# Designing a minibinder against UPF0102 protein B0I27_10273

The target is UPF0102 protein B0I27_10273, from Bacteroidota.

Target sequence: MALHNQLGKYGEELAADYLRDSGFRIIAMNWTFGKAEVDIIASIDRYIVFVEVKTRSGTEFGLPEDFVSPSKQKRLQWAAEGYIYQHDYRGEVRFDIVSVLFDERGKYRINHIEDAFWG

Starting binder sequence: SIEAELRRILAALYDEFERVANEIIDLEDEVENGGPSDDERARLEREIDDKEDEFDAVRAAYFFYRAALYAVQ

Co-folded model of the target and the binder:
């Protein structure tokens, strides 16, 4: 339990570093609209990108890396609408997944899935 | 003024977005984590469907009044 929470937080920091290295500007982390939560909000070019970070520690390799449940997709879409309304944003939005997969030794790989589901 | 009225309506609709979304999240959490009986699960899932219809109605109203606000600015 506590190790998984720490690994999740570390995974989010790694995802943010990856995005910065890829040319993204991080706008917010752990941003909320009510109870809906967005792990990372970032910008690149003319996009505001809402990013779901998936952190795994060795055991759930059977699921597709781009899998986000319909319920989670809906929560992210609601959060994106909250952000758009708050900032009167009229530009493009996109939803990405950043998957951080840790092995038992703490090594990791990152897979970035752009435009992972419909906005 | 008309603009001020539209802004008040939009603020209220934004609050409704948040309220309805939170209610759906609470219901979904009960389905997944509350250990409901089969009958309770069916009832909760019907309530979620009704709330999703409510959310869609609030969203439609929001976009209608936002368009009206842009037209008067």
């Amino acid at each position: 339990m506590a190790l998984h929470n720490q690994l999740g937080k570390y995974g989010e920091e790694l995802a943010a570093d990856y995005l910065r290295d890829s040319g993204f500007r991080i706008i917010a982390m752990n941003w909320t609209f009510g109870k809906a939560e967005v792990d990372i909000i970032a910008s690149i070019d003319r996009y505001i990108v809402f990013v779901e970070v998936k952190t795994r520690s060795g055991t759930e390799f059977g699921l597709p890396e781009d899998f986000v449940s319909p319920s989670k997709q809906k929560r992210l879409q609601w959060a994106a609408e909250g952000y758009i309304y708050q900032h009167d944003y009229r530009g493009e939005v996109r939803f990405d997944i950043v998957s951080v997969l840790f092995d038992e030794r703490g090594k990791y790989r990152i897979n970035h899935i752009e435009d992972a589901f419909w906005g | 003024s008309i603009e001020a009225e539209l802004r008040r309506i939009l603020a209220a609709l934004y609050d409704e977005f948040e309220r309805v979304a939170n209610e759906i999240i609470d219901l979904e959490d009960e389905v997944e984590n509350g250990g409901p009986s089969d009958d309770e699960r069916a009832r909760l899932e019907r309530e979620i469907d009704d709330k999703e219809d409510e959310f869609d109605a609030v969203r439609a109203a929001y976009f209608f009044y936002r368009a009206a606000l842009y037209a008067v600015q």

All structures and binding effects described here come from computation rather than measurement.

## 1. D29N

Would the D29N mutant be predicted to bind the target more weakly than the starting binder, or more strongly?

Probably neither; the two are roughly equal. The substitution removes a negative charge from the binder's first helix, but neither version settles into a reliable modelled position on the target, so there are no contacts to compare. The starting binder remains the parent sequence, the best design so far.

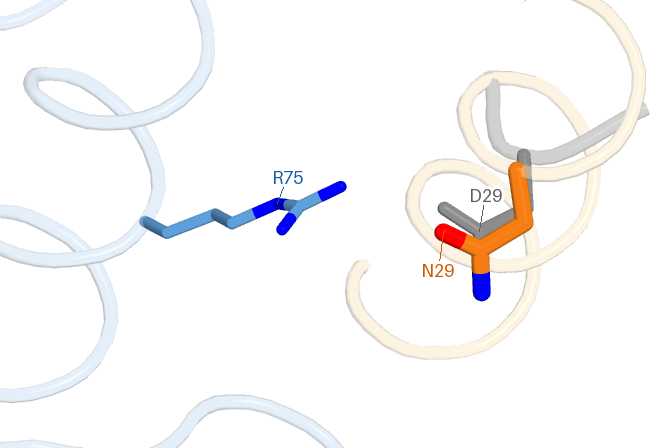
D29N near the target's R75, with the old side chain gray, the new one orange and target residues blue. In every panel, a dashed line is a polar contact in that particular model; the description keeps to bonds found in a majority of the models.

## 2. Y14I

Is Y14I a favourable change for predicted binding?

Yes, it is favourable. With tyrosine at this first-helix position, the binder has no dependable placement; with isoleucine, it docks and I14 rests against the target's F33 and Y85. A compact, branched hydrocarbon may fit these aromatic rings better than a bulky ring with a hydroxyl. Y14I joins the parent sequence.

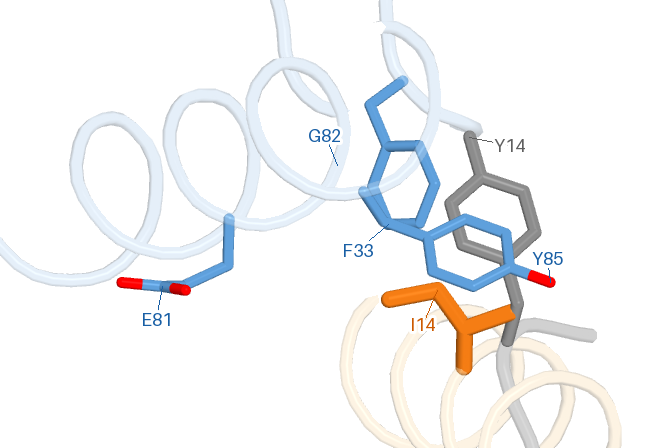
Y14I with the target's F33, E81, G82 and Y85.

## 3. I14M and I25R

Compared with the parent sequence, does the I14M and I25R mutant have improved predicted binding?

No, it declines sharply. In the parent's first helix, I14 meets the target's F33 and Y85, while I25 nestles among the target's K35, A36, R75 and W78. The mutant cannot be placed with confidence. Arginine would bring positive charge beside the target's K35 and R75, a plausible cause, but the more flexible methionine may also contribute. Both substitutions are dropped.

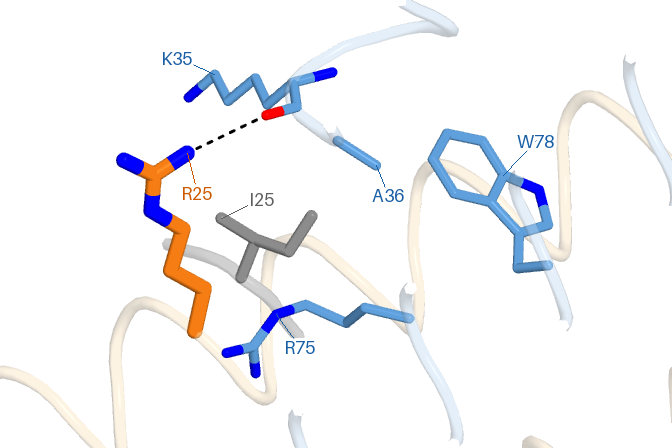
I25R with the target's K35, A36, R75 and W78.

## 4. A21V and Y70S

True or false: A21V with Y70S would cost the binder some of its predicted binding.

True, binding is expected to weaken. Beforehand, A21 in the first helix touches the target's W78, and Y70 in the second lies along the target's R90. Afterwards the binder's placement is uncertain. Serine is probably too short to replace the ring against arginine, although its effect cannot be separated from valine's. The parent sequence stands.

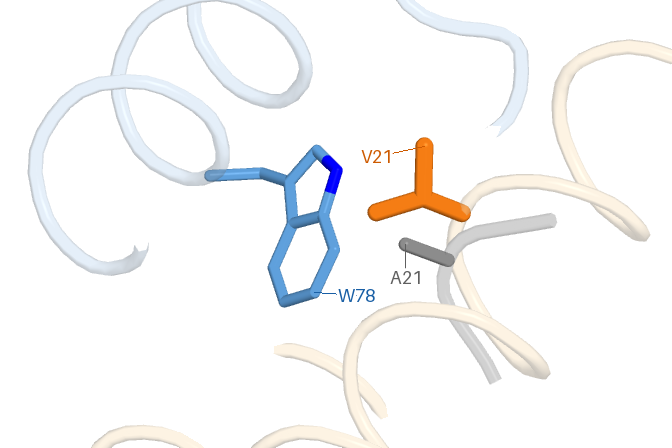
A21V beside the target's W78.

## 5. E18Q and E28M

Do E18Q and E28M disrupt the binder's modelled association with the target?

No, they promote it greatly. Both lie in the first helix. Q18 keeps the glutamate's contact with the target's F33 and G34, without the charge. E28 gives up a hydrogen bond to the target's S71 and a salt bridge to its R75, and M28 instead leans on S71 and W78.

Elsewhere, the binder's I14, F17 and N22 gain contact with the target's Q86, Y85 and G34, respectively. The binder's F63 and R66 let go of the target's E81, and its Q73 loses a hydrogen bond to the target's R90. Covering the tryptophan with a nonpolar chain may help, but neither substitution is tested alone. Both are carried forward.

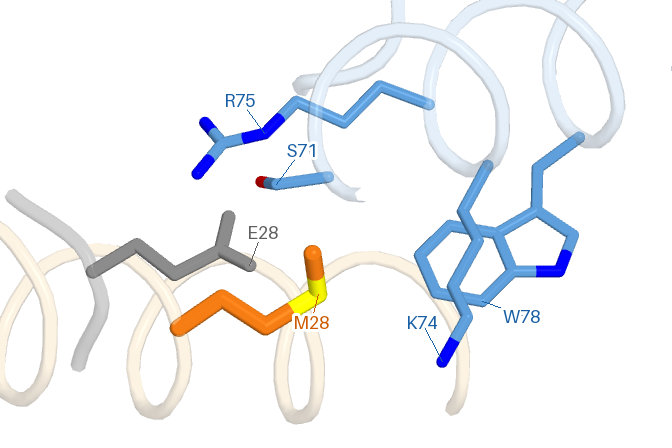
E28M with the target's S71, K74, R75 and W78.

## 6. Y70R

Is predicted binding gained or reduced with Y70R?

Neither; it is about the same. In the second helix, Y70 now hydrogen-bonds to the target's D88 and R90 and lies against R90. Arginine keeps that close contact and forms a salt bridge with D88, but puts its positive charge near that of R90. The gains and losses may cancel. The parent sequence keeps Y70.

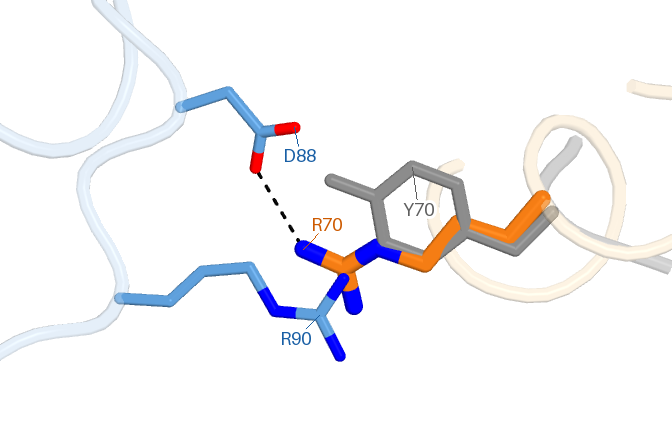
Y70R with the target's D88 and R90.

## 7. E52S

Would the E52S mutant be expected to bind more weakly than the parent sequence, or more strongly?

Probably neither; they come out about level. E52, in the second helix, forms a salt bridge with the target's K74, whereas serine makes no lasting contact. The charge pair seems to add little, perhaps because water competes for both partners. E52 stays.

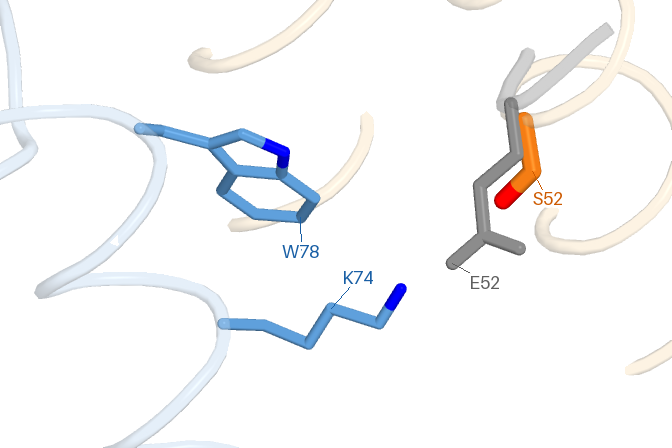
E52S near the target's K74 and W78.

## 8. Y62L

Does Y62L count as a favourable change for predicted binding?

Yes, it does. Both tyrosine and leucine reach the target's Y85 from the second helix, but the neighbouring contacts shift. The binder's R66 now rests on Y85 and makes backbone hydrogen bonds with the target's Y89 and R90. The binder's F63 leaves Y85, and its Y70 loses the hydrogen bonds to the target's D88 and R90. The smaller leucine may let this stretch of helix settle more comfortably. Y62L enters the parent sequence.

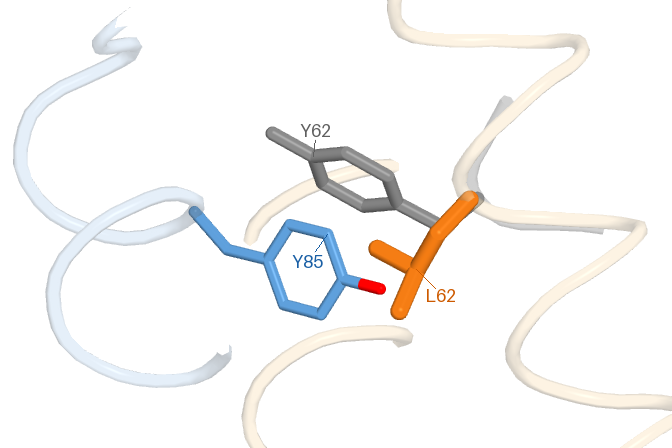
Y62L beside the target's Y85.

## 9. Y70R

Against the updated parent sequence, does Y70R improve predicted binding?

No, it is on a par. Here Y70 simply lies against the target's R90. Arginine does likewise, with the like charges close together and no salt bridge to the target's D88 this time. Both comparisons suggest that either long side chain can supply the contact with R90. Y70 is retained.

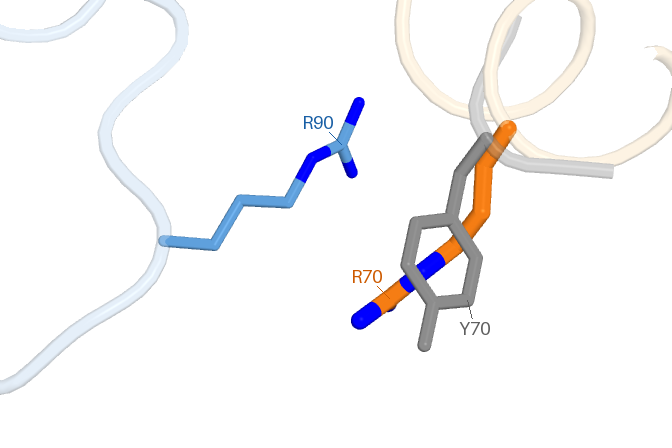
Y70R beside the target's R90.

## 10. F17Y and E32Y

True or false: F17Y with E32Y would cost the binder some of its computed binding.

True, some is predicted to be lost. In the first helix, Y17 preserves the phenylalanine's contacts with the target's F33, E81 and Y85, and adds a hydrogen bond to E81. Further along, E32 hydrogen-bonds to the target's S71 and pairs with its R75, while Y32 holds on to nothing consistently. Losing those polar links may explain the decline, though burying a hydroxyl at 17 could also be costly. Neither substitution is kept.

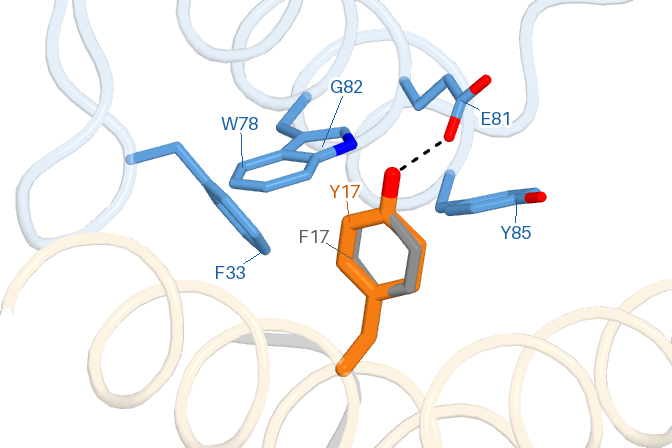
F17Y with the target's F33, W78, E81, G82 and Y85.

## 11. I25E and R66M

Do I25E and R66M disrupt the predicted association?

Yes, severely. In the first helix, E25 forms a salt bridge with the target's R75 but abandons the isoleucine's contacts with K35, A36 and W78. In the second, M66 still touches the target's Y85 but lacks the arginine's salt bridge to D88 and backbone hydrogen bonds with Y89 and R90. The binder's D26 also stops resting on the target's K35, and its M28 leaves the target's R75 and W78. The new charge pair appears to be poor compensation, and the parent sequence is unchanged.

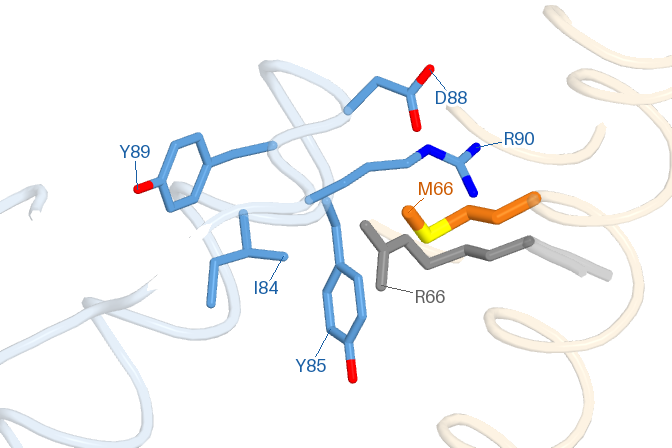
R66M with the target's I84, Y85, D88, Y89 and R90.

## 12. I25L and R66M

Is predicted binding gained or reduced with I25L and R66M?

It is reduced. L25 reaches the same target residues as isoleucine. M66 keeps the target's Y85 and the backbone hydrogen bond to R90, but loses the links to D88 and Y89. The binder's F17 gains the target's W78, its M28 moves from the target's R75 and W78 to K74, and its E32 loses the salt bridge to R75.

The decline is milder than with I25E and R66M. Since these mutants differ only at 25, that position appears to prefer a hydrophobic side chain to an acidic one. I25 and R66 both stay.

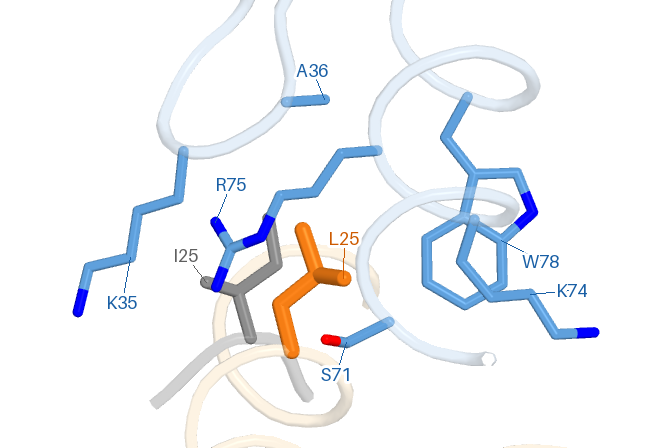
I25L with the target's K35, A36, S71, K74, R75 and W78.

## 13. D26Y and R66K

Would the D26Y and R66K mutant be predicted to bind more weakly than the parent sequence, or more strongly?

Much more weakly, most likely. D26, in the first helix, lies against the target's K35 and forms a salt bridge with it; tyrosine finds no stable partner. K66 preserves the contact with the target's Y85 and the salt bridge to D88, but not the hydrogen bonds with Y89 and R90. Charge alone may not replace arginine's reach and hydrogen bonding, though the loss at 26 could matter as much. Both substitutions are discarded.

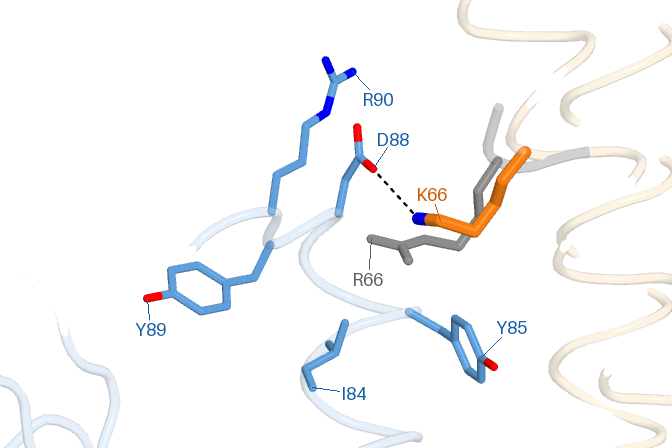
R66K with the target's I84, Y85, D88, Y89 and R90.

## 14. D50R

Is D50R a favourable change for modelled binding?

It is neutral, neither favourable nor harmful. Neither aspartate nor arginine at this second-helix position keeps in touch with the target, which probably explains why reversing the charge matters so little. The parent sequence keeps D50.

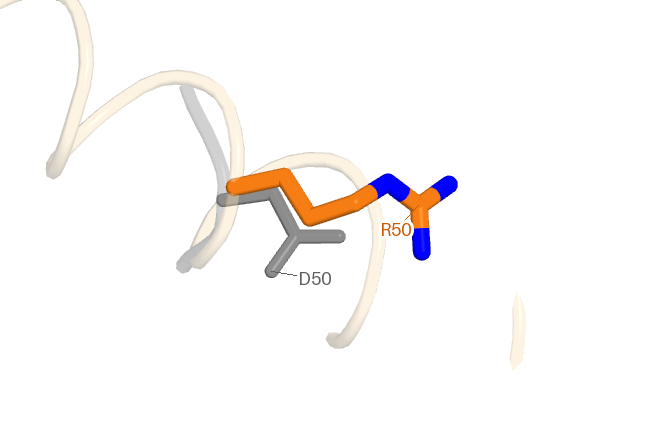
D50R, with no target residue close enough to be drawn.

## 15. A21V and F55L

Compared with the parent sequence, does the A21V and F55L mutant have improved predicted binding?

Yes, it has improved. A21 in the first helix only grazes the target's W78, while valine sits against it. In the second helix, leucine maintains the phenylalanine's contact with that same ring. Enlarging one side chain and shrinking the other may give a snugger fit, though neither earns the credit alone. The earlier decline with A21V and Y70S therefore does not rule out valine. Both substitutions are carried forward.

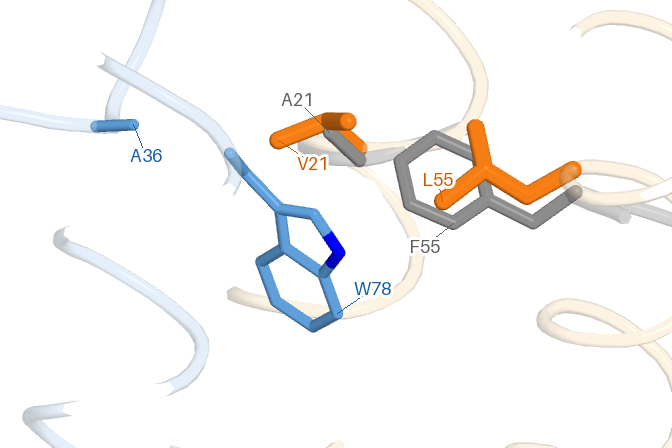
A21V and F55L with the target's A36 and W78.

## 16. I24V

True or false: I24V would cost the binder some of its predicted binding.

False; binding is expected to hold about steady. Isoleucine and valine both touch the target's W78 from the first helix, so the extra carbon seems dispensable. The parent sequence keeps I24.

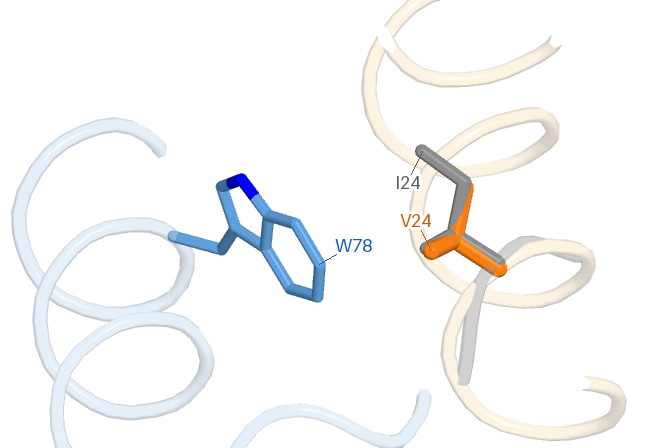
I24V beside the target's W78.

## The resulting design

The best design carries Y14I, E18Q, A21V, E28M, F55L and Y62L. Its interface is modelled with confidence, and it is predicted to bind far better than the starting binder.

Final binder sequence: SIEAELRRILAALIDEFQRVVNEIIDLMDEVENGGPSDDERARLEREIDDKEDELDAVRAALFFYRAALYAVQ

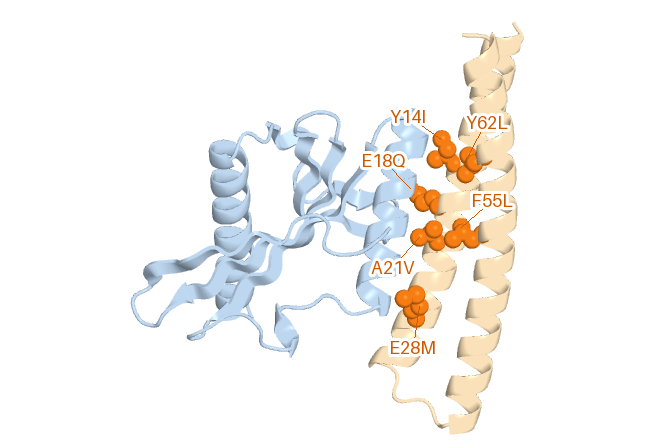
The whole final complex, with the target pale blue, the binder pale orange and the side chains that differ from the start shown as orange spheres.

## What this target wants from a binder

The predictions favor nonpolar cover for the target's aromatic residues. The binder's V21, I24, I25, M28 and L55 surround the target's W78. The binder's I14 and F17 meet the target's F33 and Y85, with Q18 on F33 and L62 on Y85. At 14 and 62, medium-sized aliphatic side chains do better than tyrosine.

Around this core, the favored design has acidic side chains at 26, 29 and 32 facing the target's K35 and R75, and arginine at 59 facing its E81. Arginine at 66 engages the target's Y85, D88, Y89 and R90, while tyrosine or arginine at 70 lies along R90. Positions 24, 50 and 52 tolerate the substitutions tried.

The predictions argue against charge at 25. They also caution against replacing R66, putting tyrosine at 17, 26 or 32, or shortening 70 to serine, although each of these is seen only alongside another substitution.